# A nanobody interface with an MmcQ/YjbR family protein

## The starting design

The starting design was a 117-residue nanobody (VHH) directed at an MmcQ/YjbR family DNA-binding protein from Stomatobaculum longum. All structures and outcomes described here are model predictions, not experimental results.

Target sequence: MTRQELFVLAQQKYGTAPEYPWQDDNAVLRRKDNEKWYAVVLKVAASKLGLTETGEIELLNVKCDPVLLASLRTQAGYFPAYHMNKEKWLSVCLGAPALDAAIADLLALSYELTGPKKRG

Starting binder sequence: QVQLQESGGGLVEAGGSLRLSCLGSGLTNKNYGEGWFRQAPGKEREFVASIIESRGLINYADSVKGRFTISRDNAKNTVYLQMSSLKPEDTAVYYCAGSPRRGEIVWGQGTQVTVSS

Modelled complex:
Amino acid sequence: MTRQELFVLAQQKYGTAPEYPWQDDNAVLRRKDNEKWYAVVLKVAASKLGLTETGEIELLNVKCDPVLLASLRTQAGYFPAYHMNKEKWLSVCLGAPALDAAIADLLALSYELTGPKKRG
Amino acid sequence: QVQLQESGGGLVEAGGSLRLSCLGSGLTNKNYGEGWFRQAPGKEREFVASIIESRGLINYADSVKGRFTISRDNAKNTVYLQMSSLKPEDTAVYYCAGSPRRGEIVWGQGTQVTVSS
């Protein structure tokens, strides 16, 4: 899933557009109702992730359930959260079509987990 | 308070099957993750399978895909791991895990699975 495809999905499902708070290509998706970030898109040097590749890769940071987070963080295409709380956030590679379904599910979960807390 | 109780472990021949159960007393929120992890002697605990029932999200470690199945019986508040085509390398202590609320994980005591060649 590419950055562009992710933003189209977010607009369709949640009515949100990317914000660029750092005056670069790093982007944030924010809930309209409570202004919480539910996704962050970062360009990261591959070497900073312990990879042998050169150049940059794009990561999607999402808030994640702790059992699912523990299950995914060591699997191919996933990393401990870059620049965010590793106990609550997970990084997943963008640009790999094999992860498209997983990314859509993780985005939906992050949107739910960042929602207003309600009794019931 | 949340308590997880594993059962169903034992000794089985290679190629055999076992079903593990995890009774989740006090773990009533089906919107959060539940799963199985395992630890072989001298190795780190590793992921096996996870489920978020309310969202239909199921994940497996590559080493068990096609051989293991995770499921949940909501009436019994029990998570199952059906293991088939067992191999000696599946030998480990299997731990149930649950997430009773945001940012929290609870572990069971573990059940031993031993696969003989």

Residues are numbered sequentially along each chain, not by an antibody scheme. The binder sat across two helical stretches of the target, P66–L72 and A102–L113, and the adjoining loop residue D65. Its CDR1 reached target D65 and L113, CDR2 bridged the helices, and CDR3 met D65, P66, V67 and L113. Framework F37 rested on target A70, and F47 on S71 and Q75.

Each step applied substitutions to the parent, the best design up to that point, and was compared with it.

## The CDR loops across the two helices

Step 1 made G33A in CDR1, where the glycine backbone had hydrogen-bonded to target D65. With G33A introduced, the predicted affinity for the target held steady, and the parent was kept. Alanine touched target V67 and L68 but lacked the hydrogen bond, so a small nonpolar gain may have offset a polar loss.

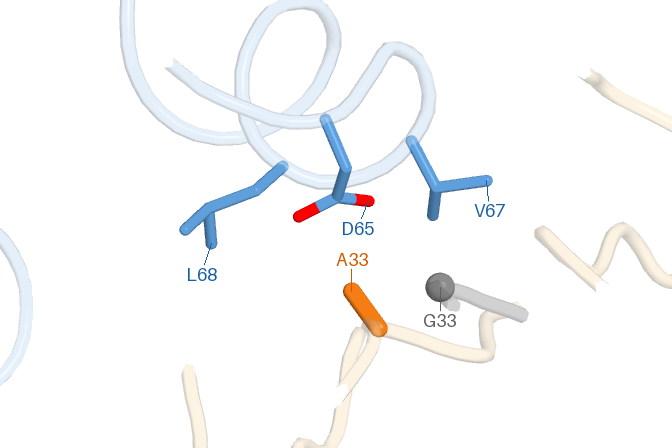
G33A beside target D65, V67 and L68, with the old side chain in gray, the new one in orange and target residues in blue. Here and below, any dashes link polar atoms that lie close in one sampled model; the text follows the consensus of the predictions, so the two can differ.

Step 2 made L57M in CDR2, where leucine had lain against target D105. The computed effect on binding was favorable, and the variant became the parent. Methionine retained D105 and also reached target L68 and L106. Its longer, flexible side chain probably gave better access to the nonpolar surface between the helices.

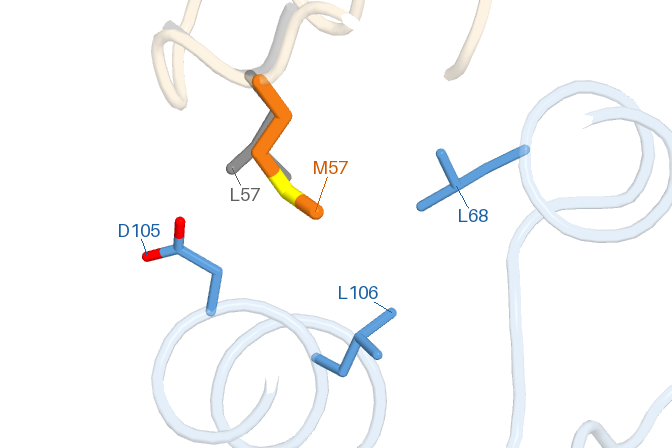
L57M with target L68, D105 and L106.

Step 3 made G103P in CDR3, where glycine had only grazed target P66. Modelling suggested better binding, and the substitution was carried forward. Proline leaned against target K88, and binder R102 gained contact with P66. Replacing a highly flexible glycine may have helped settle the loop against the target.

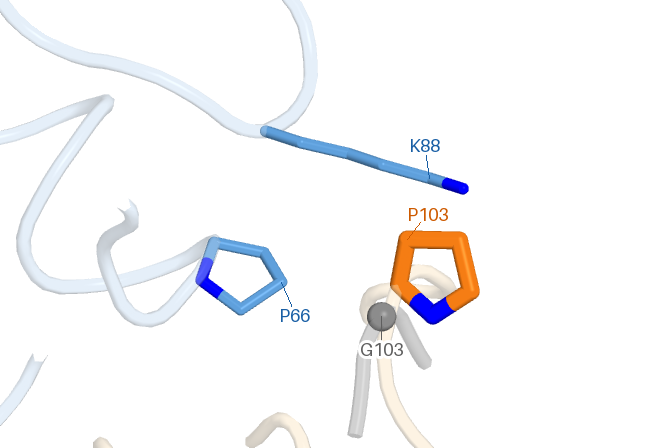
G103P with target P66 and K88.

Step 4 combined G35N+R102K+I105H. In CDR1, G35 had skimmed target V67. In CDR3, R102 had contacted D65, P66 and L113, forming a salt bridge with D65, and I105 had covered P66 and V67. The variant was predicted to be a far looser binder than the parent and was dropped. It could not be placed reliably on the target. Added bulk or polarity beside nonpolar V67 was a plausible cause, although this step did not separate the substitutions.

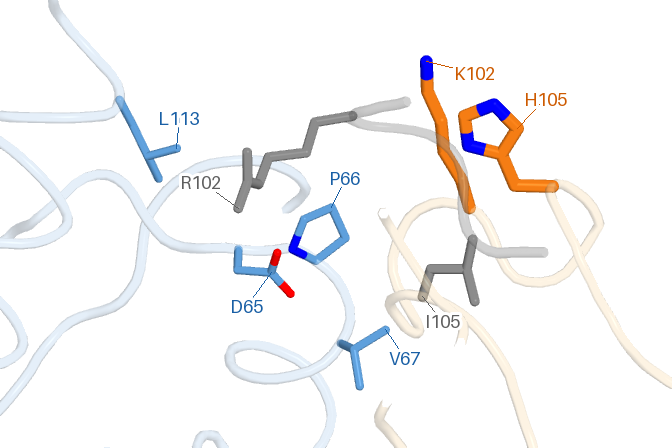
R102K and I105H, laid onto the parent's pose, with target D65, P66, V67 and L113.

Step 5 made R102K alone, replacing the arginine that paired with target D65 and touched P66 and L113. Predicted affinity held steady, and the parent stayed. Lysine kept P66 and L113 but lost D65, suggesting that the salt bridge contributed little. The loss in step 4 therefore more likely involved G35N, I105H or both.

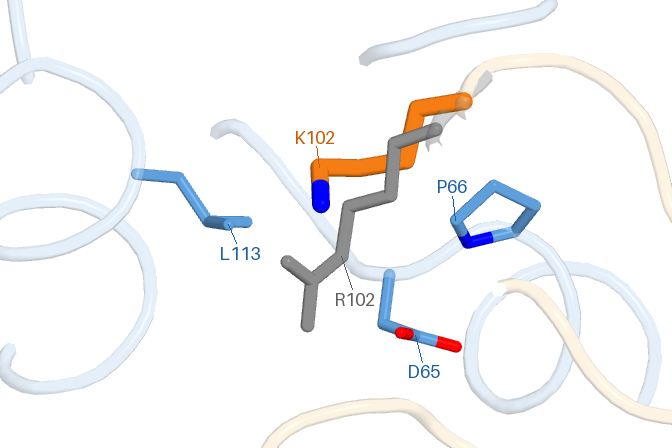
R102K with target D65, P66 and L113.

## CDR1 and CDR2 around target D65, L68 and L109

Step 6 combined G33D+R55G+N59S. Binder G33 had made its backbone hydrogen bond to target D65. In CDR2, R55 had lain along A108 and L109 with a salt bridge to E112, and N59 had touched L72. The computed effect was strongly unfavorable, and the variant was discarded. No dependable binding arrangement emerged. Aspartate would have placed a negative charge near target D65, while glycine and serine removed side-chain surface from CDR2, and any of these could have contributed.

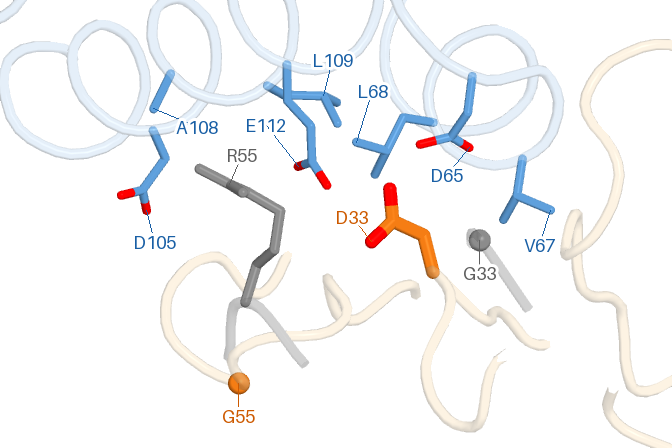
G33D and R55G with target D65, V67, L68, D105, A108, L109 and E112.

Step 7 combined N31S+G33A+I52V. In CDR1, N31 had hydrogen-bonded to target E112 and G33 to D65, while I52 in CDR2 had rested against D65 and L68. Modelling suggested better binding, and this variant became the parent. S31 had no consistent partner, A33 touched target D65, V67 and L68, and V52 met L68 and L109. Binder R55 left A108 and moved its salt bridge from E112 to D105. The small nonpolar side chains may have fitted well together around L68, but no substitution could be credited from this step alone.

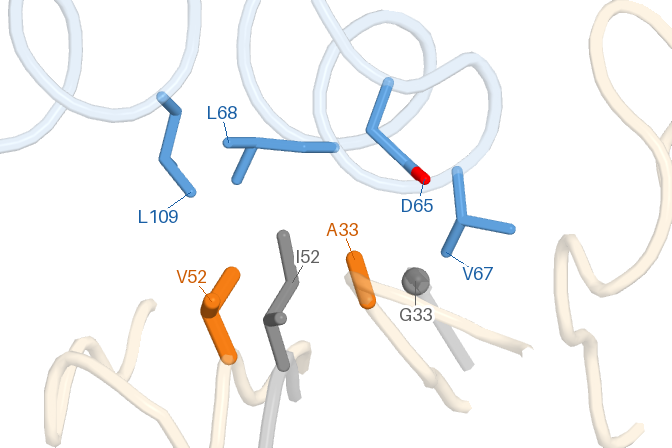
I52V and G33A with target D65, V67, L68 and L109.

Step 8 combined Y32R+R55L+G98D. Y32 in CDR1 had contacted target D65 and L113, and G98 in CDR3 had brushed V67. R55 had lain against D105 and L109, salt-bridged to D105 but near the like charge of K13. The variant was predicted to bind more loosely than the parent and was set aside. R32 scarcely reached D65, L55 kept only L109, and D98 remained marginal to V67. Binder V52 also lost L109, and R102 came near positively charged target K63. Thinner packing and the missing salt bridge probably outweighed any relief from repulsion by K13.

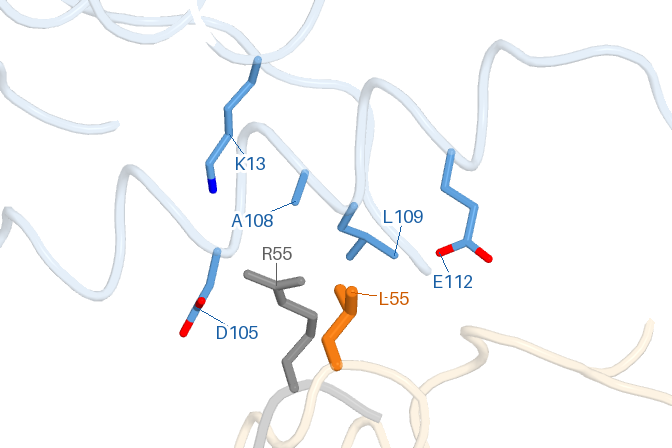
R55L with target K13, D105, A108, L109 and E112.

## CDR3 and the surface from target D65 to S71

Step 9 made R102Y, where arginine now touched target P66 and L113. With tyrosine introduced, predicted affinity was about the same, and the parent was retained. The new side chain contacted target K63, D65, P66, K88 and L113 and hydrogen-bonded to the K88 backbone. This broader footprint did not explain the outcome, and it showed that added contacts need not improve a prediction.

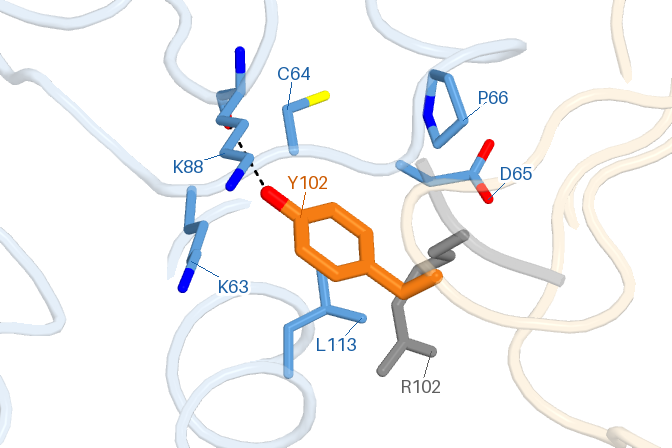
R102Y with target K63, C64, D65, P66, K88 and L113.

Step 10 combined R55K+S99R+I105L. R55 had paired with target D105 and touched L109. In CDR3, S99 had hydrogen-bonded to D65 and rested on P66, and I105 had covered P66 and V67. The computed effect was strongly unfavorable, and none was carried forward. The modelled complex was too uncertain to assign contacts. S99R was the most drastic change, and arginine may not have fitted the space occupied by serine, but the other substitutions could not be excluded.

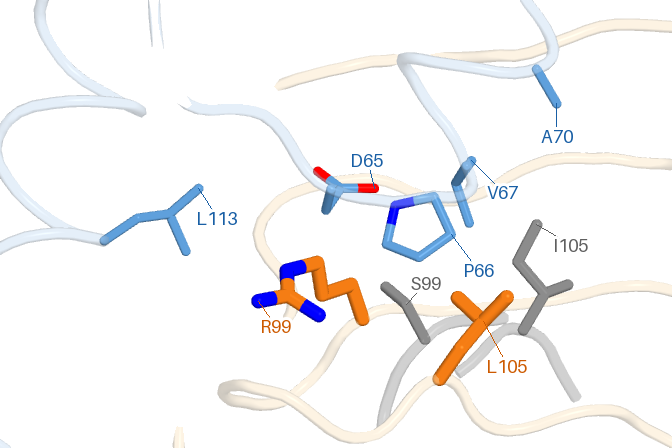
S99R and I105L with target D65, P66, V67, A70 and L113.

Step 11 combined G35Y+S99K+R102K. G35 had been at the fringe of target V67, S99 had engaged D65 and P66, and R102 had touched P66 and L113. Modelling suggested far poorer binding, so the parent stood. The variant's position on the target was unresolved. Because R102K had been neutral earlier, crowding by tyrosine or lysine at positions 35 and 99 seemed more likely. As in step 10, a positive charge at 99 brought no evident benefit, despite the nearby D65.

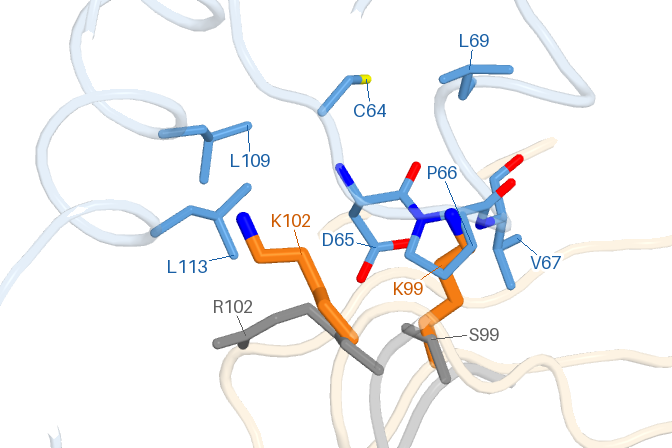
S99K and R102K, laid onto the parent's pose, with target C64, D65, P66, V67, L69, L109 and L113.

Step 12 made S50E in CDR2, where serine had hydrogen-bonded to target S71. The result was predicted to be a much looser binder than the parent and was rejected. No trustworthy bound structure was obtained, and here a single substitution was responsible. Glutamate probably disrupted the short hydrogen bond and forced a larger, charged group toward target V67 and L68.

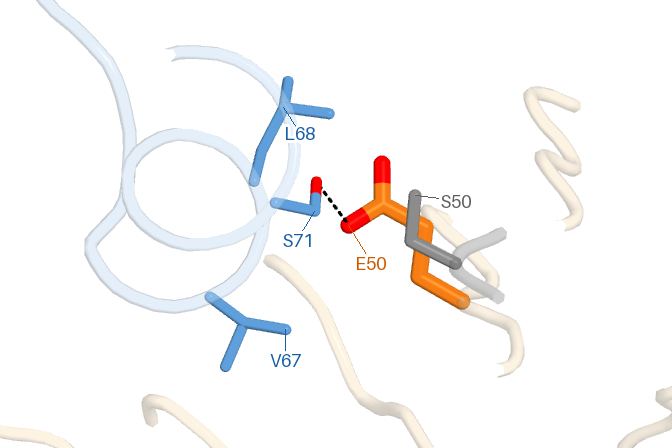
S50E with target V67, L68 and S71.

Step 13 made R102T, again replacing the arginine against target P66 and L113. Predicted affinity held steady, leaving the parent in place. Threonine made only a glancing contact with P66. With lysine, tyrosine and threonine all comparable to arginine, this side chain appeared to contribute little net binding.

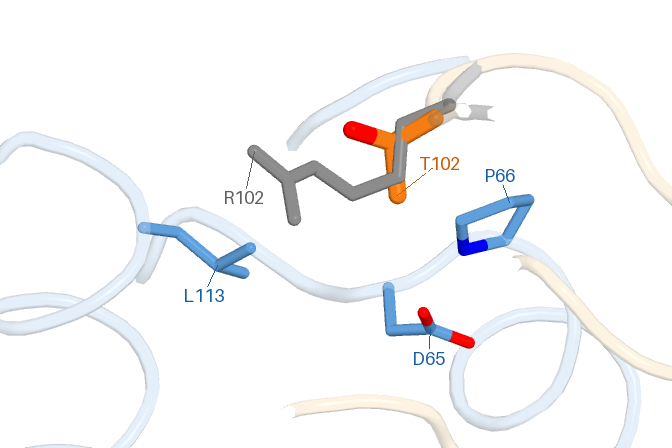
R102T with target D65, P66 and L113.

## The leucine patch and the interface rim

Step 14 made V52I, restoring the starting residue where valine had contacted target L68 and L109. The computed effect was unfavorable, and valine was kept. Isoleucine touched L109 but not L68. Binder A33 regained the backbone hydrogen bond to D65, while R55 returned to A108 and E112 and lost its salt bridge to D105. The extra methylene apparently altered how CDR2 sat across the helices. This isolated reversal supported a contribution from I52V in step 7.

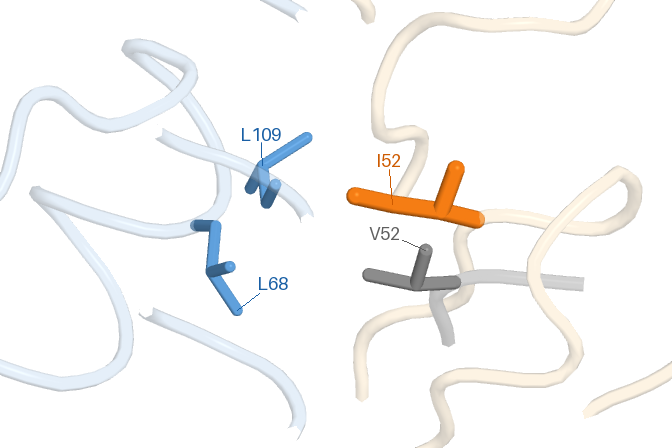
V52I with target L68 and L109.

Step 15 combined E34T+R102K+P103D. E34 in CDR1 had only brushed target V67, R102 had touched P66 and L113, and P103 by now just grazed P66. Modelling suggested better binding, and the variant became the parent. T34 and D103 remained peripheral, while K102 touched L113 and approached the like charge of target K36. Binder A33 hydrogen-bonded to D65 through its backbone, and S99 exchanged its P66 contact for packing against D65 and a hydrogen bond to the V67 backbone. The gain may thus have been indirect, through better seating of neighboring residues. No substitution was isolated, but proline was evidently not required at 103.

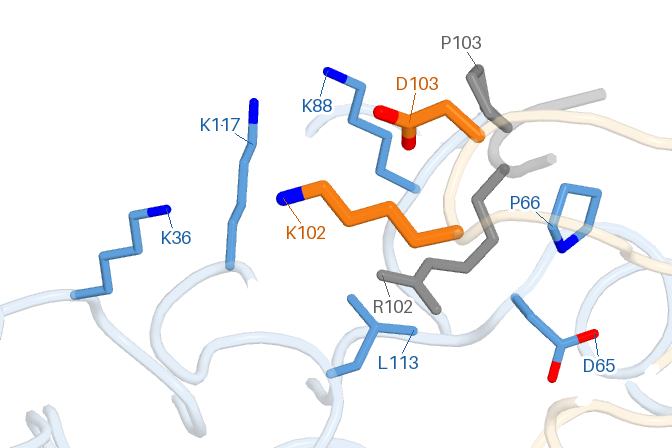
R102K and P103D with target K36, D65, P66, K88, L113 and K117.

Step 16 made Y32L, where tyrosine had rested against target D65. The variant was predicted to bind about as tightly as the parent, which was retained. Leucine preserved the D65 contact, binder K102 gained a hydrogen bond to the L113 backbone, and F47 lost Q75. The aromatic ring therefore seemed dispensable in this setting.

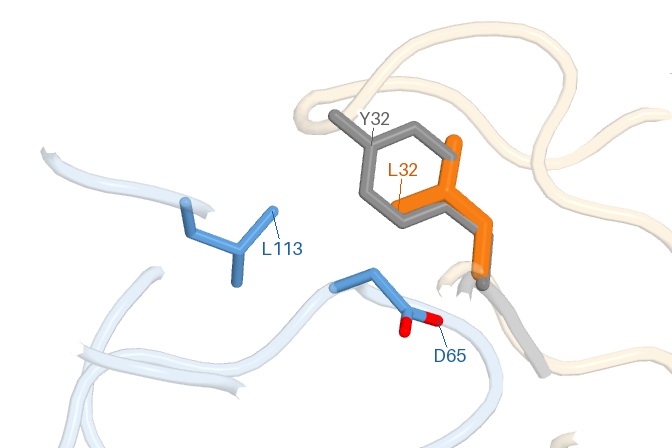
Y32L with target D65 and L113.

## The final design and the target's preferences

The best design was that of step 15, carrying N31S+G33A+E34T+I52V+L57M+R102K+P103D. It was predicted to bind far better than the starting design, with a confidently modelled interface. In that final model, binder S31 hydrogen-bonded to target E112, and M57 lay mainly against L106.

Final binder sequence: QVQLQESGGGLVEAGGSLRLSCLGSGLTNKSYATGWFRQAPGKEREFVASIVESRGMINYADSVKGRFTISRDNAKNTVYLQMSSLKPEDTAVYYCAGSPRKDEIVWGQGTQVTVSS

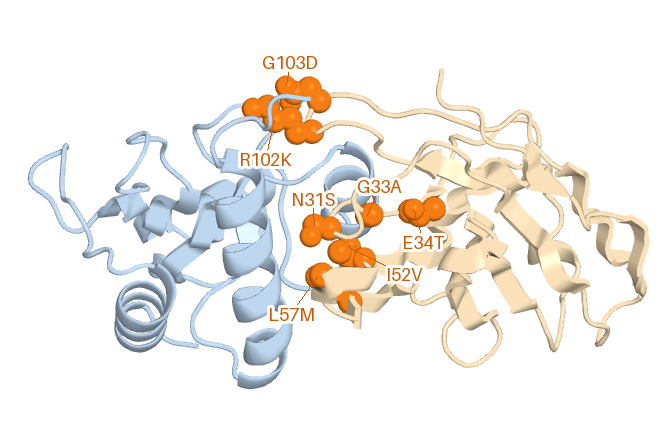
The final complex, with the target in pale blue, the binder in pale orange and side chains that differ from the start as orange spheres.

The predictions favored close-fitting nonpolar side chains over target V67, L68, L106 and L109: a small residue at binder position 33, valine over isoleucine at 52, and methionine over leucine at 57. Binder F37, F47 and I105 completed the cover of the P66–L72 stretch. Polar anchoring came from small hydroxyl groups, with S50 facing target S71 and S99 facing D65 and the V67 backbone. R55 supplied a salt bridge to the acidic side of the other helix, and every variant replacing it fared worse, although all carried other substitutions.

The rim was more permissive. Position 102 accepted basic, aromatic and small polar residues, 32 accepted leucine, and the preferred designs had proline or aspartate in place of glycine at 103. The predictions argued most directly against glutamate at 50. On evidence from combined substitutions only, they also discouraged long basic residues at 99, larger residues at 35, and acidic residues at 33 or 98, near target D65 and V67.